# Nanobody mutations at the interface with a GatB/YqeY domain-containing protein

## The starting design

The starting design was a 117-residue nanobody (VHH) directed at a GatB/YqeY domain-containing protein from Actinomycetota.

Target sequence: MPVREDLRHALTDAMRRRDTAVIPPLRSAIAAIDNAEAVTVEAGTEVESPIAGSRGGLGASEAARAELSEPQQIAIVKHEISELASHVERLTRLCRREEADAAKRALTVLGGIVGTASEA

Starting nanobody sequence: QVQLQESGGGLVQAGGSLRLSCKASGIILSKYLVTWYRQAPGKERELVALIDSRGITITVDSVKGRFTISRDNVQNTVYLEMNNLKPEDTAVYYCNAFNRKTLKSYWGQGTQVTVSS

Folding the sequences together gives this model.
Amino acid sequence: MPVREDLRHALTDAMRRRDTAVIPPLRSAIAAIDNAEAVTVEAGTEVESPIAGSRGGLGASEAARAELSEPQQIAIVKHEISELASHVERLTRLCRREEADAAKRALTVLGGIVGTASEA
Amino acid sequence: QVQLQESGGGLVQAGGSLRLSCKASGIILSKYLVTWYRQAPGKERELVALIDSRGITITVDSVKGRFTISRDNVQNTVYLEMNNLKPEDTAVYYCNAFNRKTLKSYWGQGTQVTVSS
Repeated sequence: MPVREDLRHALTDAMRRRDTAVIPPLRSAIAAIDNAEAVTVEAGTEVESPIAGSRGGLGASEAARAELSEPQQIAIVKHEISELASHVERLTRLCRREEADAAKRALTVLGGIVGTASEA
Repeated sequence: QVQLQESGGGLVQAGGSLRLSCKASGIILSKYLVTWYRQAPGKERELVALIDSRGITITVDSVKGRFTISRDNVQNTVYLEMNNLKPEDTAVYYCNAFNRKTLKSYWGQGTQVTVSS
């Protein structure tokens, strides 16, 4: 039940439905996972980079330079949920209700993927 | 040792109210993203509400206006106040605490909420 695959399926469905509100958050979550994997691989080959090493610590104990583990992917999506929550709150303060509701729908989609994955 | 303990569940008639608690030991909840999930029989676990370390709260649309999430930092507890309960709210409710800096995540064991029609 890889979270990245669930995100990609949700993105494909959103694109087919032209649900423009959830497409950017889904792309951002997938990109965040891919970026974390790139940093992990670079940290394994660039020992001199303290910042890369700090970020690389997420995947270093997993030993493989390949893909992030399922718990690591879940953690990244939870971080994206937290950022979306801030965005919803800001839009609400600005009285941009339709946009806030759209962002909250995206948050709910991500939450569902994380909830299903945590069930395992 | 970190523990999250949900409480406050039970049987209630439709239209009734319950207050769920998620009490933590071993961590300071105010530094965490705390999320309530629920899982009805035969259904997948779904997000219900969250409160983050900044105090930002979100409730999903299906419970908007009926559920309120809050935090008591002195008691190290997060609450889910549930009003105007409906049979479709029947589920096991779980709290999760997530630290976005350490990426550590903790789950409680869940508390059953049953709403009779």

All structures and changes in binding were computed, and none was measured. Residues are numbered sequentially along each chain, without an antibody numbering scheme.

The nanobody lay across two helical stretches of the target. Its CDR3 met the first around target Ala75, Lys78 and Glu83, while CDR2 continued along it from Ser82 to Glu89. CDR2 and the framework covered the second, from target Lys104 to Thr116. Each mutant was compared with the baseline, meaning the best design up to that point, initially the starting design.

## p.Arg54Asp

The p.Arg54Asp variant seemed, by prediction, to bind less strongly than the baseline. In CDR2, Arg54 had hydrogen-bonded to target Ser86 and the backbone of Ser82. Aspartate, shorter and oppositely charged, made no stable contact, which probably left this polar patch without a partner. The mutation was not kept.

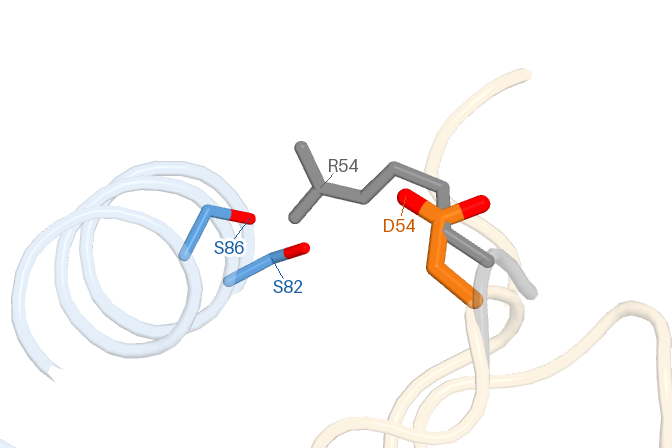
Close-up of p.Arg54Asp near target Ser82 and Ser86, with the old side chain in gray, the new one in orange and target residues in blue. Each close-up shows one of several predicted models, with close polar atoms joined by dashes; only those that persist from model to model count as bonds in the text.

## p.Leu33Ile/p.Leu50Ile/p.Phe98Tyr/p.Ser105Gly

For binding, this combination was predicted to be strongly detrimental. In the baseline, Leu33 of CDR1 grazed target Lys78 and Ser82, and Leu50 of CDR2 rested on Leu107. In CDR3, Phe98 lay against target Ala75 and Lys78, and Ser105 hydrogen-bonded to Lys78. Glycine removed that serine's hydroxyl, but the mutant could not be placed reliably, so no single cause was identifiable. The baseline stood.

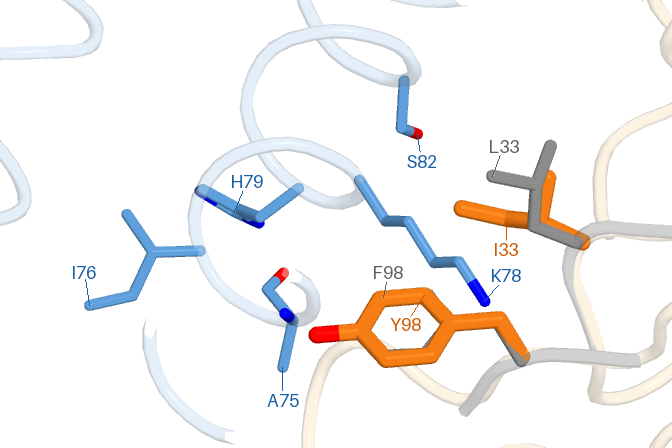
Close-up of p.Phe98Tyr and p.Leu33Ile, overlaid on the earlier pose, with target Ala75, Lys78, His79 and Ser82.

## p.Phe98His

As a result of p.Phe98His, predicted affinity decreased. Histidine lay against target Ala75 and Lys78 just as phenylalanine had, so the contacts alone did not explain the loss. A smaller, more polar ring may have been a poorer cover for the alanine methyl group and the lysine's hydrocarbon stem. Phe98 was retained.

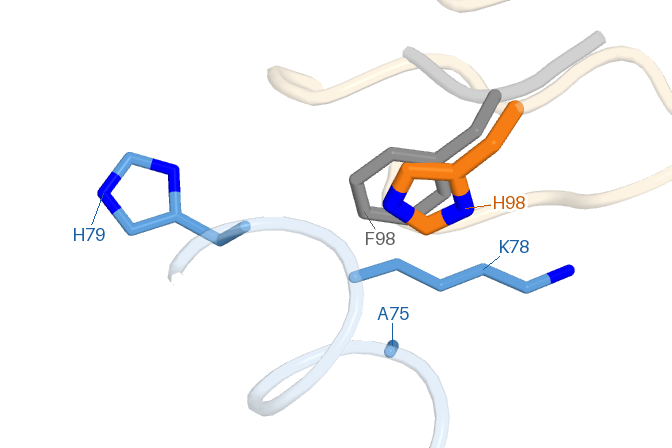
Close-up of p.Phe98His with target Ala75, Lys78 and His79.

## p.Leu50Ile/p.Arg54Pro/p.Ile58Val/p.Ser105Lys

This variant's modelled engagement with the target faded sharply, and no dependable pose emerged. Ile58 of CDR2 had bridged both helical stretches, touching target Ala85, Val88, Lys104 and Leu107, the last shared with binder Leu50. Valine shortened that bridge, and proline could not supply the hydrogen bonds of Arg54. Lysine at 105 also put a positive charge where serine had bonded to target Lys78. Any of these may have contributed, and none was kept.

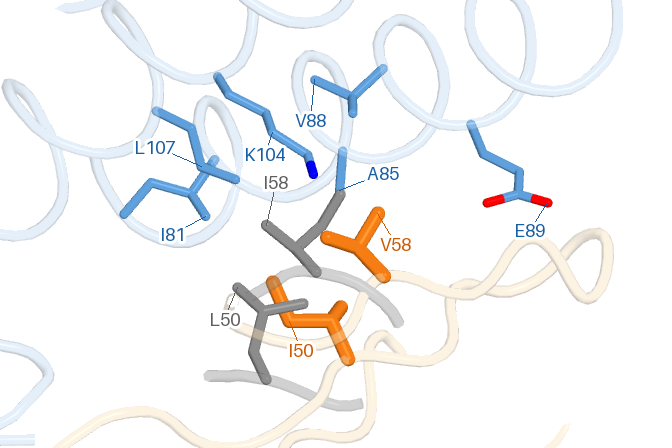
Close-up of p.Ile58Val and p.Leu50Ile with target Ile81, Ala85, Val88, Lys104 and Leu107.

## p.Leu33Ile

On its own, p.Leu33Ile was expected to weaken the complex. Leucine had only brushed target Lys78 and Ser82. Isoleucine sat more firmly on Ser82, but binder Ile58 lost its contact with target Lys104. Branching closer to the backbone may have shifted how the nanobody was seated, trading a local gain for a loss elsewhere. Leu33 stayed.

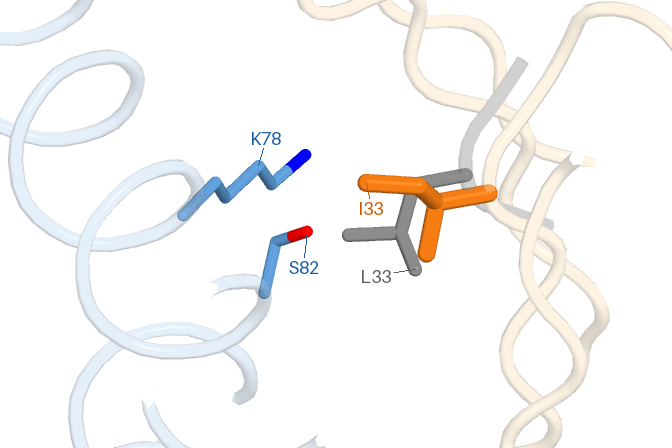
Close-up of p.Leu33Ile with target Lys78 and Ser82.

## p.Leu50Val/p.Asn96Tyr/p.Leu103Arg/p.Ser105Pro

This variant was predicted to bind far less strongly than the baseline. Asn96 and Ser105 in CDR3 had both hydrogen-bonded to target Lys78, while Leu103 touched Ala75 and Leu50 touched Leu107. Replacing the lysine's small polar partners with a bulky ring and a proline was a plausible cause, as was adding an arginine nearby. Without a reliable pose the effects could not be separated, and the set was dropped.

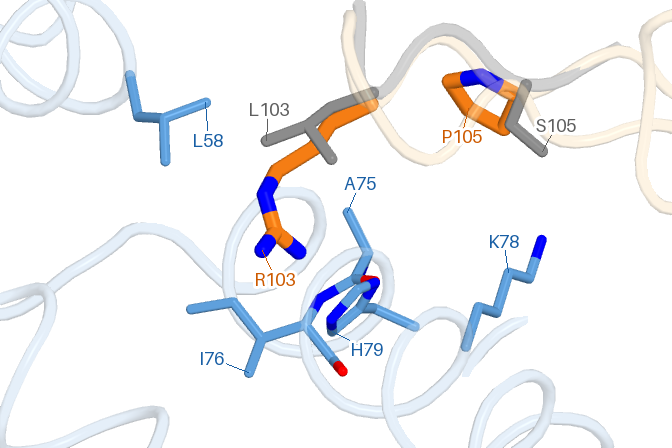
Close-up of p.Leu103Arg and p.Ser105Pro, overlaid on the earlier pose, with target Leu58, Ala75, Lys78 and His79.

## p.Leu33Tyr/p.Ile56Gly/p.Ile58Tyr/p.Phe98Tyr

These mutations were computed to be highly detrimental to binding, and the model found no convincing placement. Ile56 in CDR2 had covered target Ala85, Ser86 and Glu89, and glycine left no side chain to do so. Tyrosines at 33, 58 and 98 added bulk and hydroxyl groups along the binding face. Lost packing and crowding were both possible explanations. The baseline was unchanged.

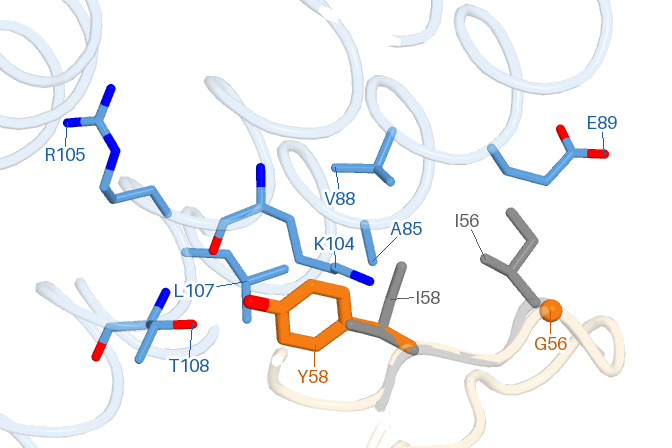
Close-up of p.Ile58Tyr and p.Ile56Gly, overlaid on the earlier pose, with target Ala85, Val88, Glu89, Lys104 and Leu107.

## p.Tyr32Asn

With p.Tyr32Asn, predicted affinity increased. Neither tyrosine nor asparagine at this CDR1 position made a lasting contact with the target, so direct interactions did not account for the gain. An indirect effect on loop shape was possible. The mutant became the baseline.

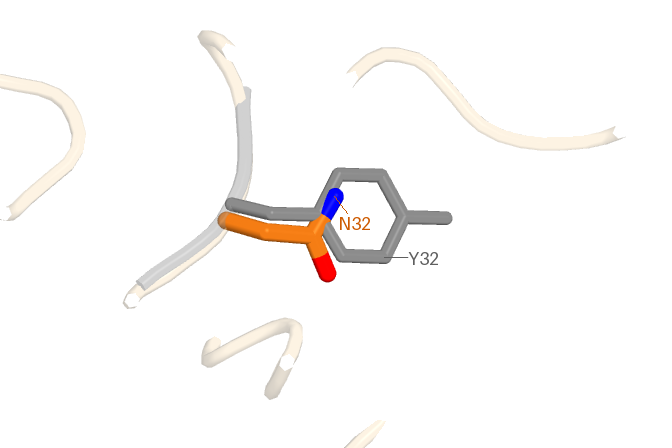
Close-up of p.Tyr32Asn, with no target residue near enough to be drawn.

## p.Leu33Pro

The p.Leu33Pro variant's engagement was predicted to fall steeply. Leu33 had lightly touched target Lys78, Ile81 and Ser82, whereas the proline mutant had no reliable pose. Proline restricts the backbone and lacks an amide hydrogen, so it may have distorted the end of CDR1 as well as removing leucine's bulk. It was not carried forward.

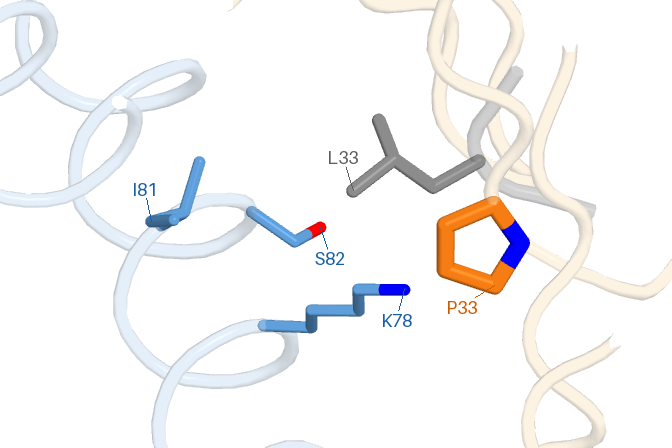
Close-up of p.Leu33Pro with target Lys78, Ile81 and Ser82.

## p.Arg54His

The p.Arg54His mutation was expected to weaken the complex greatly. Arg54 had donated a hydrogen bond to the backbone of target Ser82, and with histidine the nanobody could not be positioned with confidence. Like aspartate, histidine probably lacked the reach to serve this site, although that alone did not explain the size of the loss. Arg54 remained.

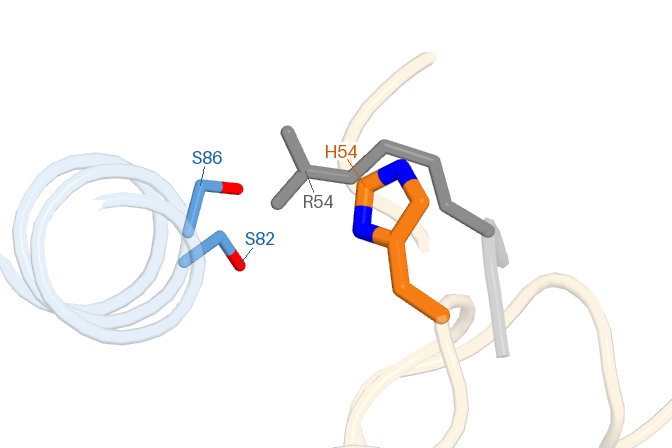
Close-up of p.Arg54His with target Ser82 and Ser86.

## p.Phe98Tyr/p.Arg100Asn/p.Leu103Gly/p.Ser105Ala

This CDR3 variant appeared in the model to bind much less strongly than the baseline. Tyr98 kept the ring's packing and added a hydrogen bond to the backbone of target Ala75. However, Asn100 gave up arginine's salt bridge to target Glu83 and only grazed His79, and Ala105 could not hydrogen-bond to Lys78. Gly103, like leucine, scarcely met Ala75.

Farther away, binder Trp107 gained contact with target Gly115, but Ile58 and Thr59 both lost theirs with Lys104. The losses at charged target residues probably outweighed the gains, and the set was discarded.

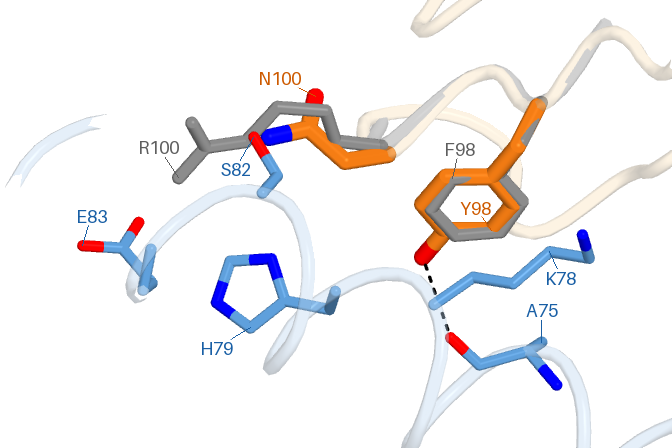
Close-up of p.Phe98Tyr and p.Arg100Asn with target Ala75, Lys78, His79, Ser82 and Glu83.

## p.Leu33Glu/p.Ile58Leu/p.Asn96Ser/p.Ser105Phe

For binding, these mutations were predicted to be severely detrimental. Glu33 introduced a charge where leucine had been near target Ile81, and Leu58 reshaped the side chain bridging the helices. Of the hydrogen-bond partners of target Lys78, Asn96 was shortened and Ser105 became a nonpolar ring. No trustworthy pose was available to distinguish these effects, and the baseline was kept.

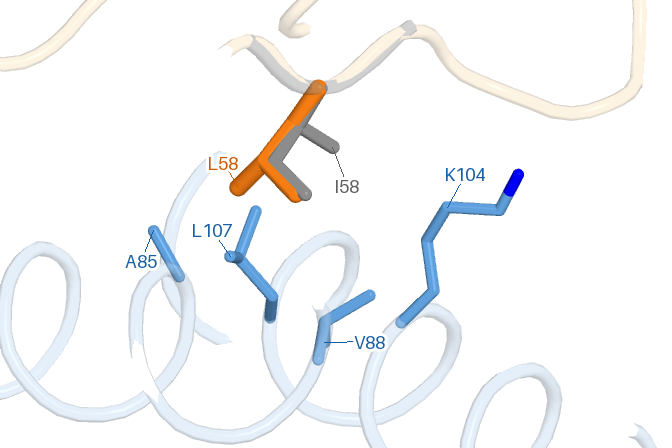
Close-up of p.Ile58Leu, overlaid on the earlier pose, with target Ala85, Val88, Lys104 and Leu107.

## p.Ile58Glu

As a result of p.Ile58Glu, computed affinity dropped sharply. The nanobody adopted a different pose, in which Glu58 lay against target Arg93 and formed a salt bridge with it. Isoleucine's contacts with target Ala85, Val88, Lys104 and Leu107 were gone. That largely hydrophobic patch probably could not accommodate a carboxylate, despite the nearby lysine. Ile58 was retained.

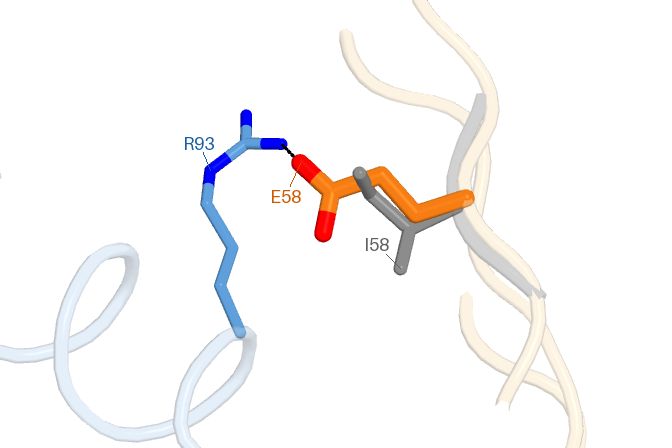
Close-up of p.Ile58Glu with target Arg93, showing the old binder overlaid on the new pose.

## p.Leu103Asn

The p.Leu103Asn variant's modelled engagement intensified. Leu103 in CDR3 had made only marginal contact with target Ala75 in this baseline. Asparagine settled against Ala75 and hydrogen-bonded to His79. Binder Arg100 also gained a hydrogen bond to His79 and packing against His79 and Ser82. A compact amide apparently suited this partly polar surface and helped seat the loop. The mutant, which also carried Asn32, became the baseline.

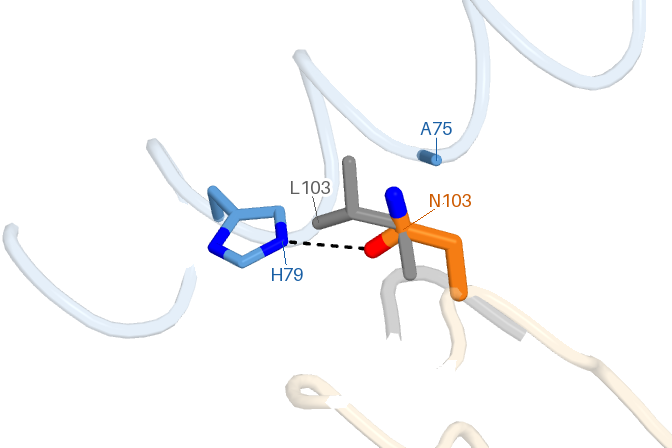
Close-up of p.Leu103Asn with target Ala75 and His79.

## p.Asp52Arg

The p.Asp52Arg mutation was expected to weaken the complex substantially. Asp52 in CDR2 had just reached target Ser82, and the arginine mutant gave no credible pose. Binder Arg54 already hydrogen-bonded to the side chain and backbone of that serine, so a second arginine may have crowded and repelled it. The mutant was not adopted.

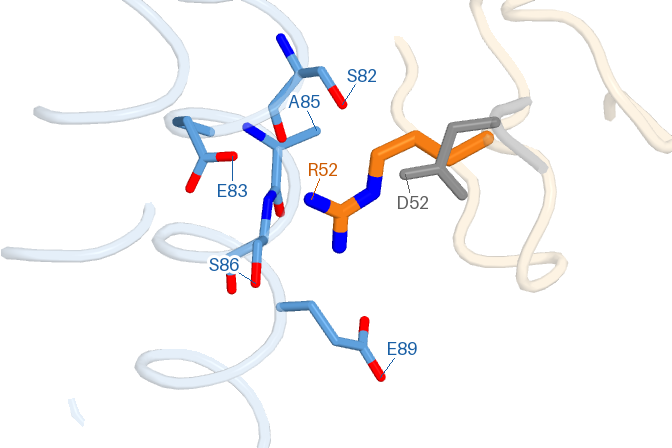
Close-up of p.Asp52Arg, overlaid on the earlier pose, with target Ser82, Glu83, Ala85, Ser86 and Glu89.

## p.Asp52Arg/p.Arg54Asp/p.Asn96Gln/p.Lys101Glu

This variant seemed, by prediction, to bind more strongly than the baseline. Arg52 took over the hydrogen bonds to the side chain and backbone of target Ser82 and also lay against Ala85, while Asp54 made no stable contact. Gln96 rested on target Lys78 instead of hydrogen-bonding to it. Position 101 in CDR3 had no lasting contact before or after.

In the framework, Tyr37 gained packing on target Val114, and Trp107 met Glu119 as Gln39 and Arg45 released it.

Both p.Asp52Arg and p.Arg54Asp had lowered predicted binding when made singly. Together they moved the arginine while preserving the loop's net charge, which may have given Ser82 a partner without competition. The mutations at 96 and 101 were not isolated, so the gain could not be assigned to the swap alone. All four entered the baseline.

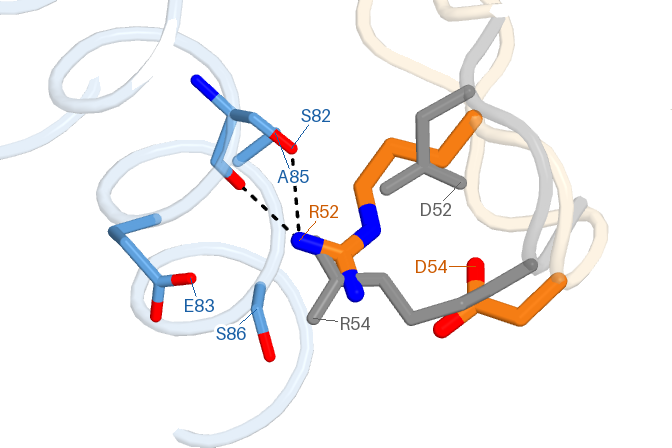
Close-up of p.Asp52Arg and p.Arg54Asp with target Ser82, Glu83, Ala85 and Ser86.

## p.Ile58Met/p.Phe98Asp/p.Asn103Thr/p.Ser105Glu

This combination was computed to be very detrimental to binding, and the pose changed. Met58 touched target Ile81 and Ala85 but no longer bridged to Lys104 and Leu107. Asp98 stayed on target Ala75 and formed a salt bridge with Lys78, but lost phenylalanine's contact with His79. Thr103 moved from target Ala75 and His79 to Gln72, and Glu105 lost serine's bond to Lys78. The new salt bridge apparently did not compensate for the disrupted fit. None of the mutations was kept.

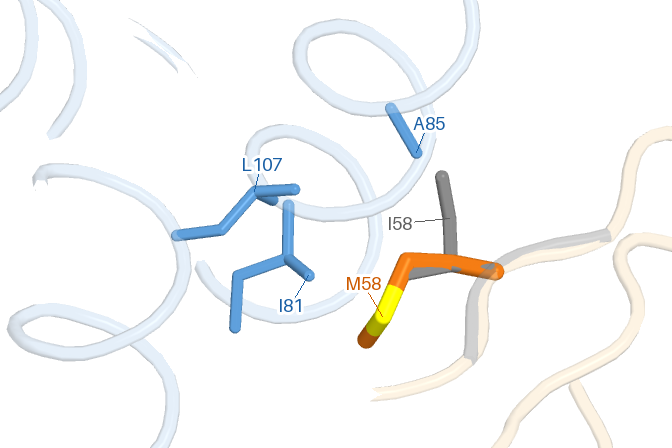
Close-up of p.Ile58Met with target Ile81, Ala85 and Leu107, showing the old binder overlaid on the new pose.

## p.Leu33Ala

With p.Leu33Ala, predicted affinity decreased greatly, and no reliable pose remained. Leucine's light contacts with target Lys78 and Ser82 seemed too small to explain this. Together with the isoleucine and proline results, the loss suggested that leucine's size and shape supported the surrounding binding surface. Leu33 was retained.

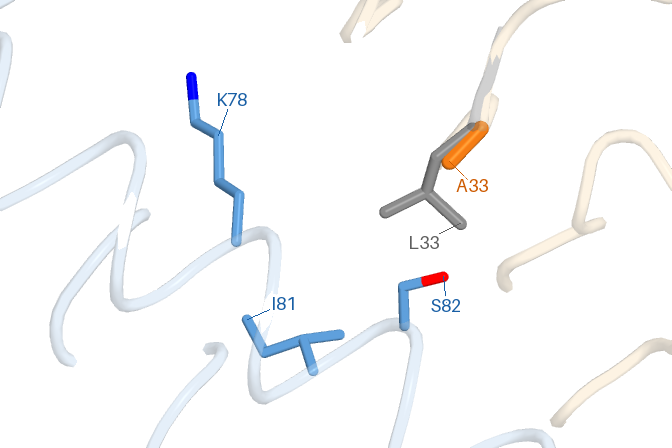
Close-up of p.Leu33Ala, overlaid on the earlier pose, with target Lys78, Ile81 and Ser82.

## The final design and the target's preferences

The best design was p.Tyr32Asn/p.Asp52Arg/p.Arg54Asp/p.Asn96Gln/p.Lys101Glu/p.Leu103Asn. It was predicted to bind far better than the starting design, and its interface was modelled with confidence.

Final nanobody sequence: QVQLQESGGGLVQAGGSLRLSCKASGIILSKNLVTWYRQAPGKERELVALIRSDGITITVDSVKGRFTISRDNVQNTVYLEMNNLKPEDTAVYYCQAFNRETNKSYWGQGTQVTVSS

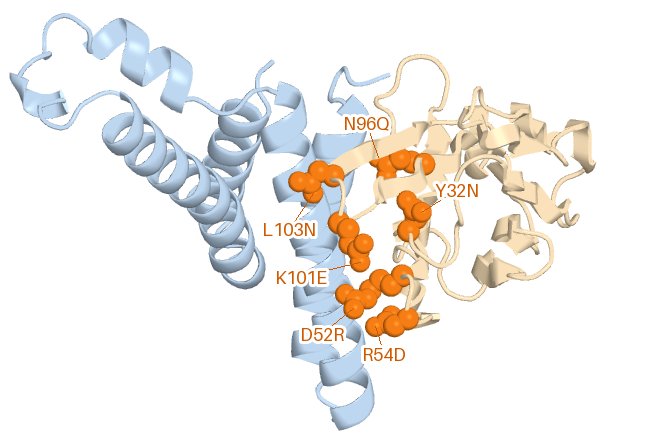
The final complex, with the target in pale blue, the binder in pale orange and side chains that differ from the start as orange spheres.

The predictions favored hydrophobic cover across the two helices. Binder Ile58 spanned target Ala85, Val88, Lys104 and Leu107, flanked by Leu50 and Ile56. Framework Tyr37, Arg45 and Leu47 extended the contact toward target Gly115, and Asp61 paired with Lys104, although these framework positions were never varied.

Along the first helix, the predictions favored a nonpolar ring at binder 98, over target Ala75 and Lys78, surrounded by polar partners. These were Ser105 for Lys78, Asn103 for His79 and Arg100 for Glu83, with Ser105 and Arg100 tested only in combinations. Target Ser82 was best served by a single CDR2 arginine, finally at 52 with aspartate at 54. In CDR1, asparagine was preferred to tyrosine at 32, and leucine at 33 fared better than every replacement tried.

The predictions argued against a negative charge at 58, histidine at 98, arginines at both 52 and 54, and leaving Ser82 without an arginine. They also disfavored mutants that gained a salt bridge or hydrogen bond while giving up the packing between the helices.